Designing a minibinder against NusB

A tyrosine sits on one helix of NusB, a bacterial transcription antitermination protein, offering both an aromatic ring to lean on and a hydroxyl that can form hydrogen bonds. Around it lies the site for our 67-residue minibinder.

Target sequence: MSLDTPDAGSRWTGRHNARAAALQALYECEIGGLTPQQALGVLHHAGPPDVTDPGESEHAFVIALVKGAIANRVALDERIGDAAKNWRVERMAVLDRLVMQLAVEEMMSHRDSPPRVVISEAIELARAFSGEEAAKFVNGVLDGVFRKLKDEGLVDQ

Starting binder: SEIEEAIERLKKALKRFAEAMEEIEKILESPTESAKKFFKQVYNDIKFNYNAVSRLLKRLIEIKEKQ

Modelled complex:
Amino acid sequence: MSLDTPDAGSRWTGRHNARAAALQALYECEIGGLTPQQALGVLHHAGPPDVTDPGESEHAFVIALVKGAIANRVALDERIGDAAKNWRVERMAVLDRLVMQLAVEEMMSHRDSPPRVVISEAIELARAFSGEEAAKFVNGVLDGVFRKLKDEGLVDQ
Amino acid sequence: SEIEEAIERLKKALKRFAEAMEEIEKILESPTESAKKFFKQVYNDIKFNYNAVSRLLKRLIEIKEKQ
Repeated sequence: MSLDTPDAGSRWTGRHNARAAALQALYECEIGGLTPQQALGVLHHAGPPDVTDPGESEHAFVIALVKGAIANRVALDERIGDAAKNWRVERMAVLDRLVMQLAVEEMMSHRDSPPRVVISEAIELARAFSGEEAAKFVNGVLDGVFRKLKDEGLVDQ
Repeated sequence: SEIEEAIERLKKALKRFAEAMEEIEKILESPTESAKKFFKQVYNDIKFNYNAVSRLLKRLIEIKEKQ
């Protein structure tokens, strides 16, 4: 084993996958018409009954992100729109909007996630699906949201 | 009745799922590989739920026909 490989890499790999799974579930609800329960139900792995291990922790994180983003959508969109100043929903890819909603939800509701990690992960998702221009836009918007949340005392550095 | 209302809700869900799968099939004709993997998984998730709802609908229709 790479016995001195940083353990933080394995934890953040699990949360990286969790964020991608949450994005998929949100898209399935928004476009596919699935209920949150239906979308989250298909994310269940058909493996052995060891869901109480790191997989169970990741599963709970996915559920919390998805349910939180849906429940808080109006407030999330208000913060995104305020930071974007020229927010044009009709010009944004649906995935980029959902990526930003998830990132803001995580920053506000999951204080153990460092905000800069959350933003970096969101930028990478936007880059993968919508390219470098979208990544730059998501970066600017989420940086603005983070500064406002920090000014309000809702997140740490 | 409650059964008739449930049957109509399930029919609407199946129609929504079918329409979404058709739209995703159009997206899958486009050639970006990372998006293709994502949308294939979305399609499969919708299809899984379509099949589950279809089985429930069949059962509810059978129950209604016994009344």

Every structure and binding outcome here is computed, and none is measured in the lab. That tyrosine is the target's Tyr27. The binder's second helix lies across it, while its first helix meets the target's Gly32, Gly33 and Leu34. Each variant is compared with the running best, initially the starting design.

Problem: Had we changed the binder's Ala20 to Arg, would its predicted hold on the target be firmer?

Solution: No, far weaker. Ala20, on the first helix, rests against the target's Gly32, and with arginine the binder has no reliable placement. A methyl group against glycine lets two backbones come close, so a long, charged side chain probably finds no room.

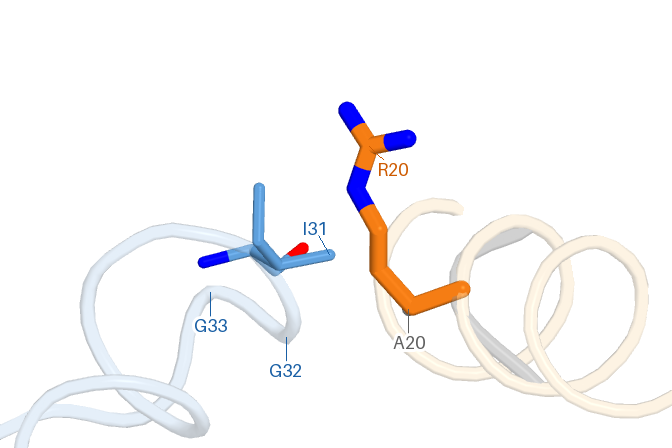
Ala20 to Arg, overlaid on the earlier pose near the target's Ile31, Gly32 and Gly33, with the old side chain gray, the new one orange and target residues blue. Only one of the repeated predictions is pictured each time, with dashes for its possible hydrogen bonds; the discussion ignores those that don't recur across predictions.

Problem: Does changing the binder's Phe38 to Tyr compromise predicted binding?

Solution: Yes, severely. From the second helix, Phe38 nestles among the target's Leu23, Gln24, Tyr27, Leu95 and Phe129. The variant has no dependable pose. Tyrosine adds only a hydroxyl, but this largely nonpolar pocket may offer it neither space nor a partner.

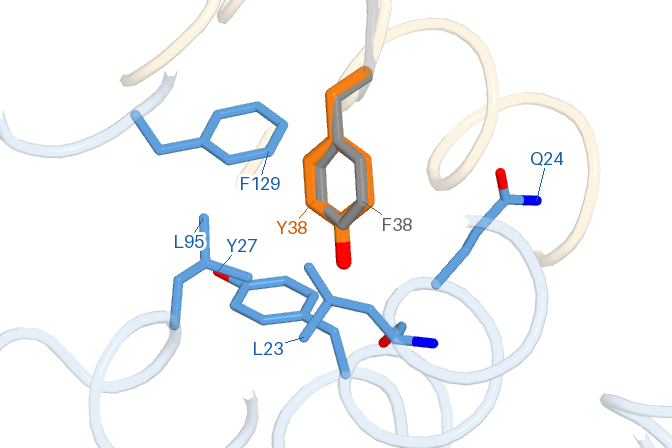
Phe38 to Tyr, overlaid on the earlier pose among the target's Leu23, Gln24, Tyr27, Leu95 and Phe129.

Problem: Is predicted binding gained or reduced with the binder's Phe39 to Pro and Val42 to Ser?

Solution: Reduced. Both original residues press on the target's Tyr27, Val42 also meets its Glu28, and the variant's placement is uncertain. Proline tends to disrupt helices and serine offers little packing surface, so either edit could be responsible.

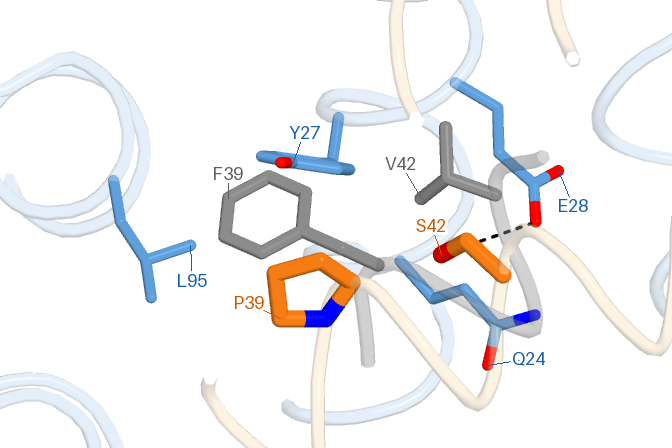
Phe39 to Pro and Val42 to Ser, with the target's Gln24, Tyr27, Glu28 and Leu95.

Problem: If we change the binder's Val42 to Trp, should we expect an improvement?

Solution: No, expect a steep decline. Valine fits against the target's Tyr27 and Glu28, whereas tryptophan yields no trustworthy pose. In the middle of the contact face, its double ring is probably too bulky to let the helices meet.

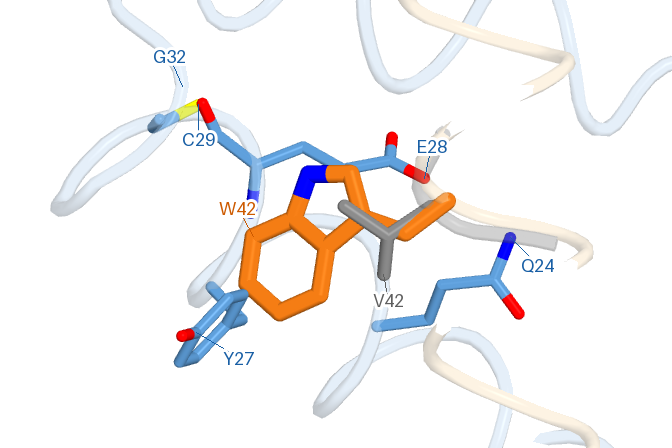
Val42 to Trp, overlaid on the earlier pose near the target's Gln24, Tyr27 and Glu28.

Problem: Would the binder be predicted to hold more firmly with Arg16 to Gln and Val42 to Thr?

Solution: No, about as firmly as before. Gln16 touches the target's Gly33 just as arginine does. Thr42, shaped much like valine, keeps the target's Tyr27, loses Glu28 and hydrogen-bonds to Gln24, while the binder's Asp45 gives up its own bond to that glutamine. This looks like an even trade, and we keep the starting design.

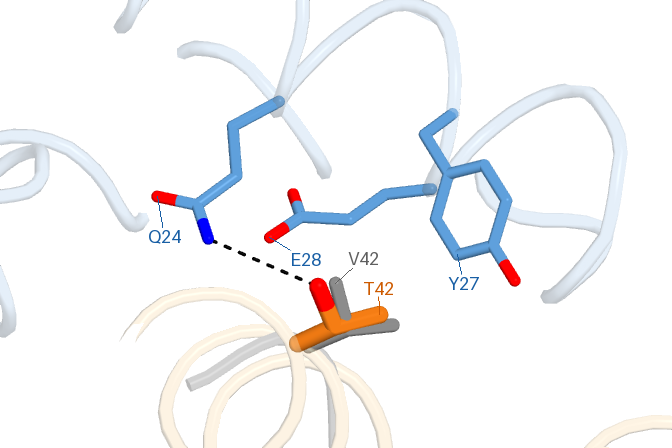
Val42 to Thr, with the target's Gln24, Tyr27 and Glu28.

Problem: Tell me whether the binder's Ala20 to Leu, together with Phe48 to Leu, compromises modelled binding.

Solution: Yes, badly. Ala20 sits against the target's Gly32, while Phe48, on the second helix, only grazes the target's Val42. The variant finds no reliable pose. Crowding at position 20 would agree with the arginine result, but the two edits cannot be separated.

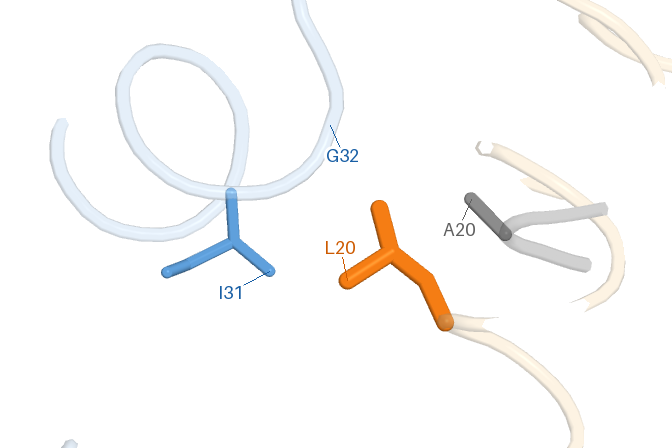
Ala20 to Leu, with the target's Ile31 and Gly32.

Problem: Is computed binding gained or reduced with the binder's Arg16 to Met and Ala20 to Val?

Solution: Greatly reduced. The original residues cover the target's Gly33 and Gly32 respectively, and their replacements leave the pose unresolved. Even valine may be too large at position 20, though the methionine could share the blame.

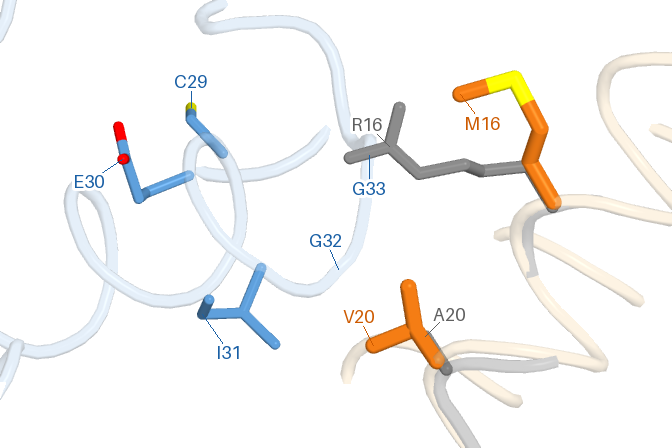
Arg16 to Met and Ala20 to Val, overlaid on the earlier pose along the target's Glu30, Ile31, Gly32 and Gly33.

Problem: If we change the binder's Asn49 to Val, should we expect it to improve?

Solution: Yes, expect a large improvement. Further along the second helix, valine touches the same target residues as asparagine, Leu34 and Gln38. The likely advantage is chemical: a nonpolar side chain suits leucine better than an amide that must shed water. Elsewhere, the binder's Ser34 trades a hydrogen bond to the target's Ala128 backbone for contact with Phe129, and the binder's Gln41 slips off the target's Gln24. This variant becomes the running best.

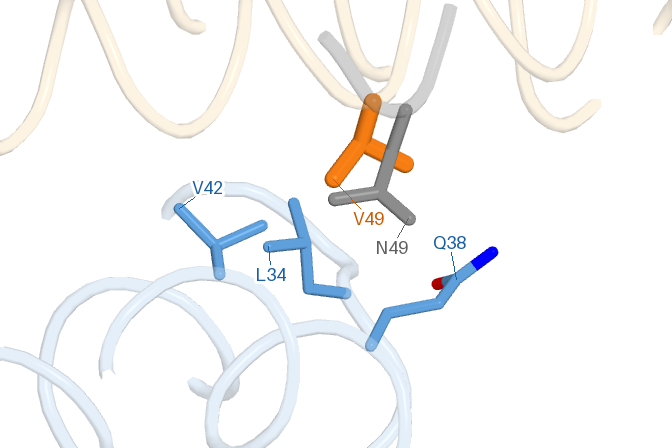
Asn49 to Val, with the target's Leu34, Gln38 and Val42.

Problem: Had we changed the binder's Phe17 to Met, would the modelled grip be firmer?

Solution: Yes, firmer. In the running best, this first-helix ring touches the target's Gly32, Gly33 and Leu34, while methionine keeps only Leu34. The binder's Arg16 now reaches the target's Gly32, and the binder's Ser34 regains its backbone hydrogen bond, although some packing is lost elsewhere. A flexible chain may let the helix settle better, but the contacts alone do not explain the gain. Met17 joins Val49 in the running best.

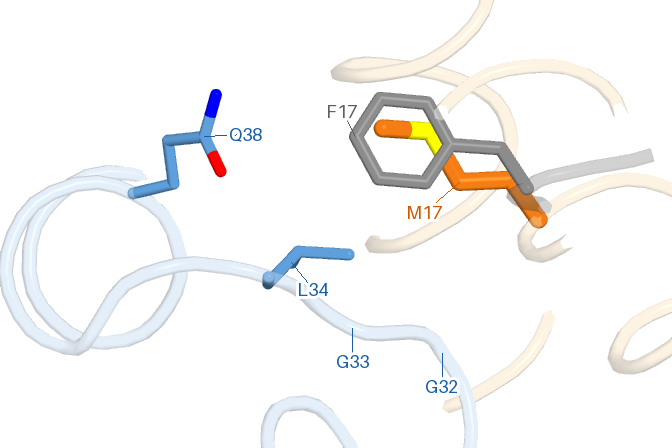
Phe17 to Met, with the target's Gly32, Gly33, Leu34 and Gln38.

Problem: Does the binder's Gln41 to Ser compromise predicted binding?

Solution: No, predicted binding is essentially intact. Gln41, on the second helix, lies against the target's Gln24 in this model, and serine touches the target's Pro48 instead. Neither contact seems decisive, and we keep glutamine.

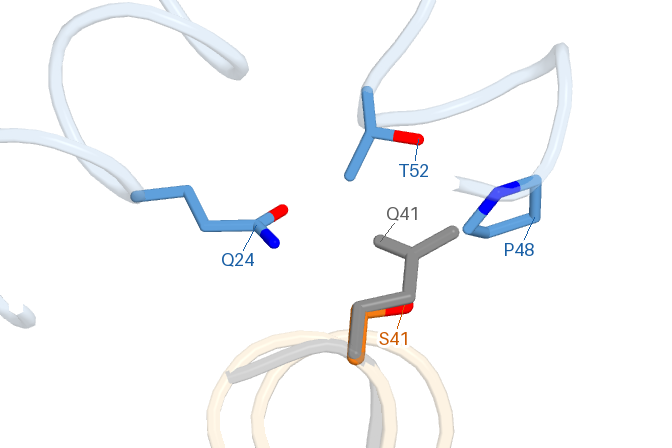
Gln41 to Ser, with the target's Gln24, Pro48 and Thr52.

Problem: Is predicted binding gained or reduced with the binder's Phe39 to Leu?

Solution: Sharply reduced. Phenylalanine leans on the target's Tyr27, but leucine makes no lasting contact, and the binder shifts. Its Arg16 and Ala20 leave the target's Gly32 and Ile31, and its Ser34 loses the bond to the target's Ala128. Being nonpolar is apparently not enough here, and a flat ring may be what Tyr27 needs.

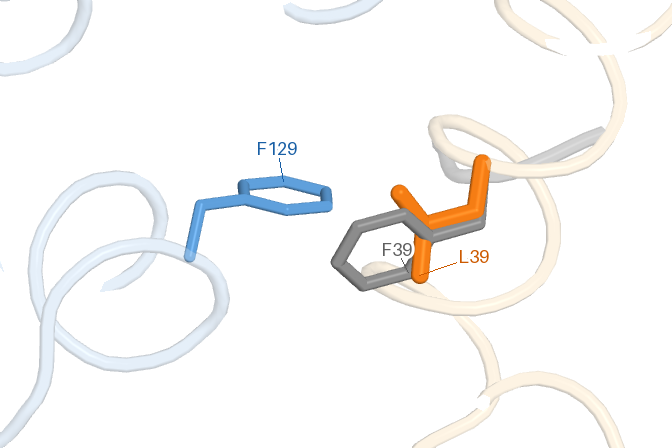
Phe39 to Leu, with the earlier binder overlaid on the new pose near the target's Phe129.

Problem: Should we expect improvement from the binder's Arg16 to Met and Phe48 to Leu?

Solution: No, expect a large decline. By now Arg16 hydrogen-bonds to the backbone of the target's Glu30 and covers Gly32 and Gly33, while Phe48 rests on the target's Val42 and His45. The variant has no dependable pose. Methionine cannot donate that bond and leucine has less reach, so either may matter. Since Ala20 is untouched here, we should also hesitate to blame position 20 alone for the earlier pairs containing these edits.

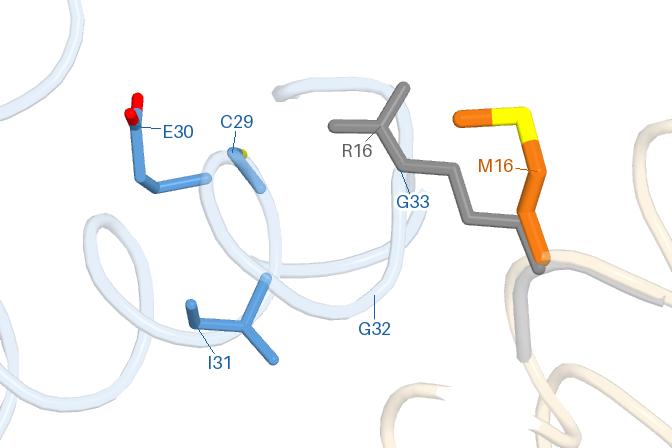
Arg16 to Met, overlaid on the earlier pose near the target's Glu30, Gly32 and Gly33.

Problem: Would the binder be expected to hold more firmly with Phe39 to His and Lys66 to Ala?

Solution: Yes, more firmly. Histidine keeps a flat ring against the target's Tyr27 and adds a hydrogen bond to it. In the binder's loop, Pro31 meets the target's Ser130, and Thr32 takes over the bond to the target's Ala128 backbone from Ser34. Position 66, near the binder's end, makes no steady contact in either form. Histidine is therefore the likelier cause, though no variant tests it alone. Both edits enter the running best.

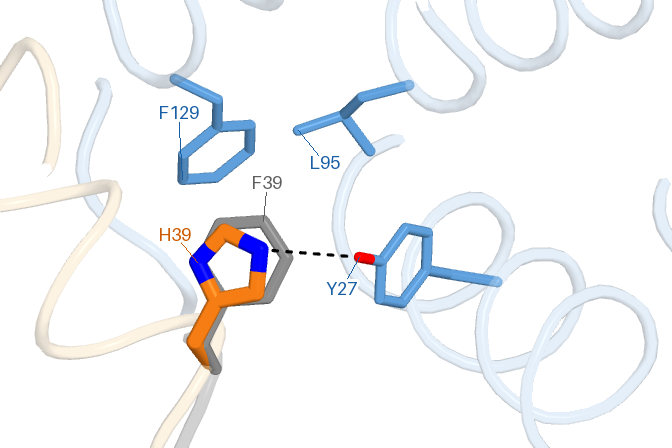
Phe39 to His, with the target's Tyr27, Leu95 and Phe129.

Problem: Tell me whether the binder's Asp45 to Gly compromises computed binding.

Solution: Yes, it does. Asp45 sits close to the like charge of the target's Glu28, but it also packs against that residue and the target's Val42, and hydrogen-bonds to Gln24. Glycine only brushes the surface. The binder's Pro31 and Thr32 lose their new interactions, although its Lys37 gains a salt bridge to the target's Asp50. Lost contacts and a more flexible helix probably outweigh any relief from repulsion.

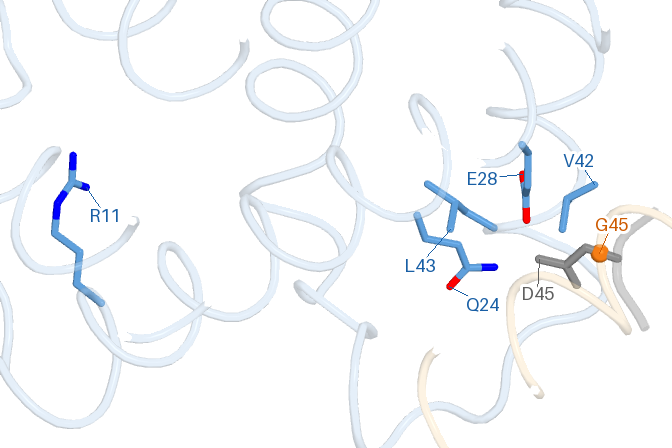
Asp45 to Gly, with the target's Gln24, Glu28 and Val42.

Problem: Is modelled binding gained or reduced with the binder's Val49 to Ala?

Solution: Reduced. Valine now spans the target's Leu34, Gln38 and Val42, while alanine reaches only Leu34. Taken with the asparagine comparison, this suggests the position needs both nonpolar character and enough bulk to fill the gap.

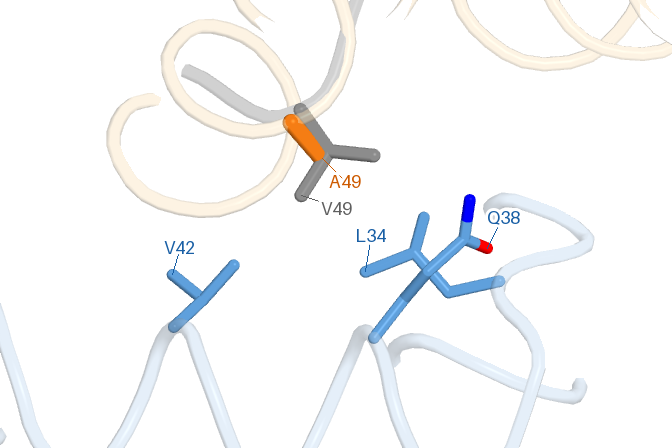
Val49 to Ala, with the target's Leu34, Gln38 and Val42.

Problem: With His39 now in place, should we expect the binder's Gln41 to Ser to help?

Solution: No, expect no meaningful change. Glutamine only skims the target's Arg11, Gln24 and Glu28. Serine hydrogen-bonds to Gln24, and the binder's Val42 gains contact there too. A new hydrogen bond need not pay, perhaps because water serves these polar groups equally well. We keep Gln41.

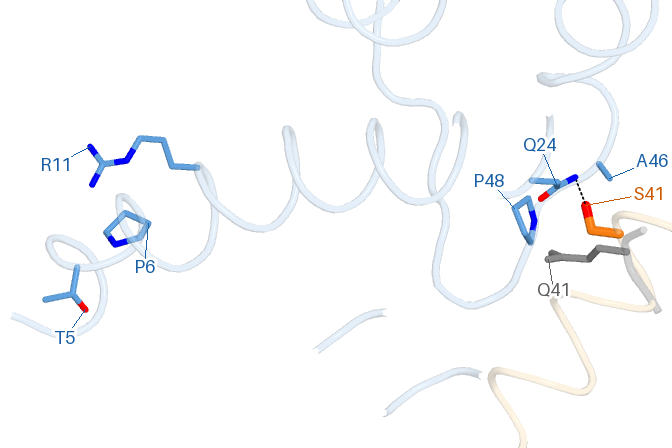
Gln41 to Ser, with the target's Arg11, Gln24 and Pro48.

The best design overall carries Phe17 to Met, Phe39 to His, Asn49 to Val and Lys66 to Ala. It is predicted to bind far better than the start, and its interface is modelled with confidence.

Final binder: SEIEEAIERLKKALKRMAEAMEEIEKILESPTESAKKFHKQVYNDIKFVYNAVSRLLKRLIEIKEAQ

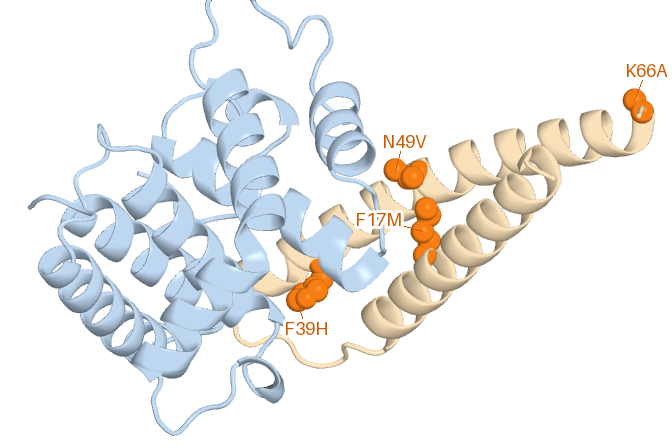
The final complex, with the target pale blue, the binder pale orange and the side chains that differ from the start as orange spheres.

So what does NusB want from a binder? Around its Tyr27, the predictions favor phenylalanine at binder position 38 to fill the pocket, a flat ring at 39, probably best with histidine's hydrogen bond, and a valine-sized residue at 42. Around the target's Leu34, they favor valine at binder position 49 and flexible methionine at 17. They support keeping the binder's Ala20 small, its Asp45 paired with the target's Gln24 and, less certainly, its Arg16 and Phe48, while position 41 accepts glutamine or serine. They argue against bulk at binder positions 20 and 42, an added hydroxyl at 38, leucine at 39, and trimming 45 to glycine or 49 to alanine.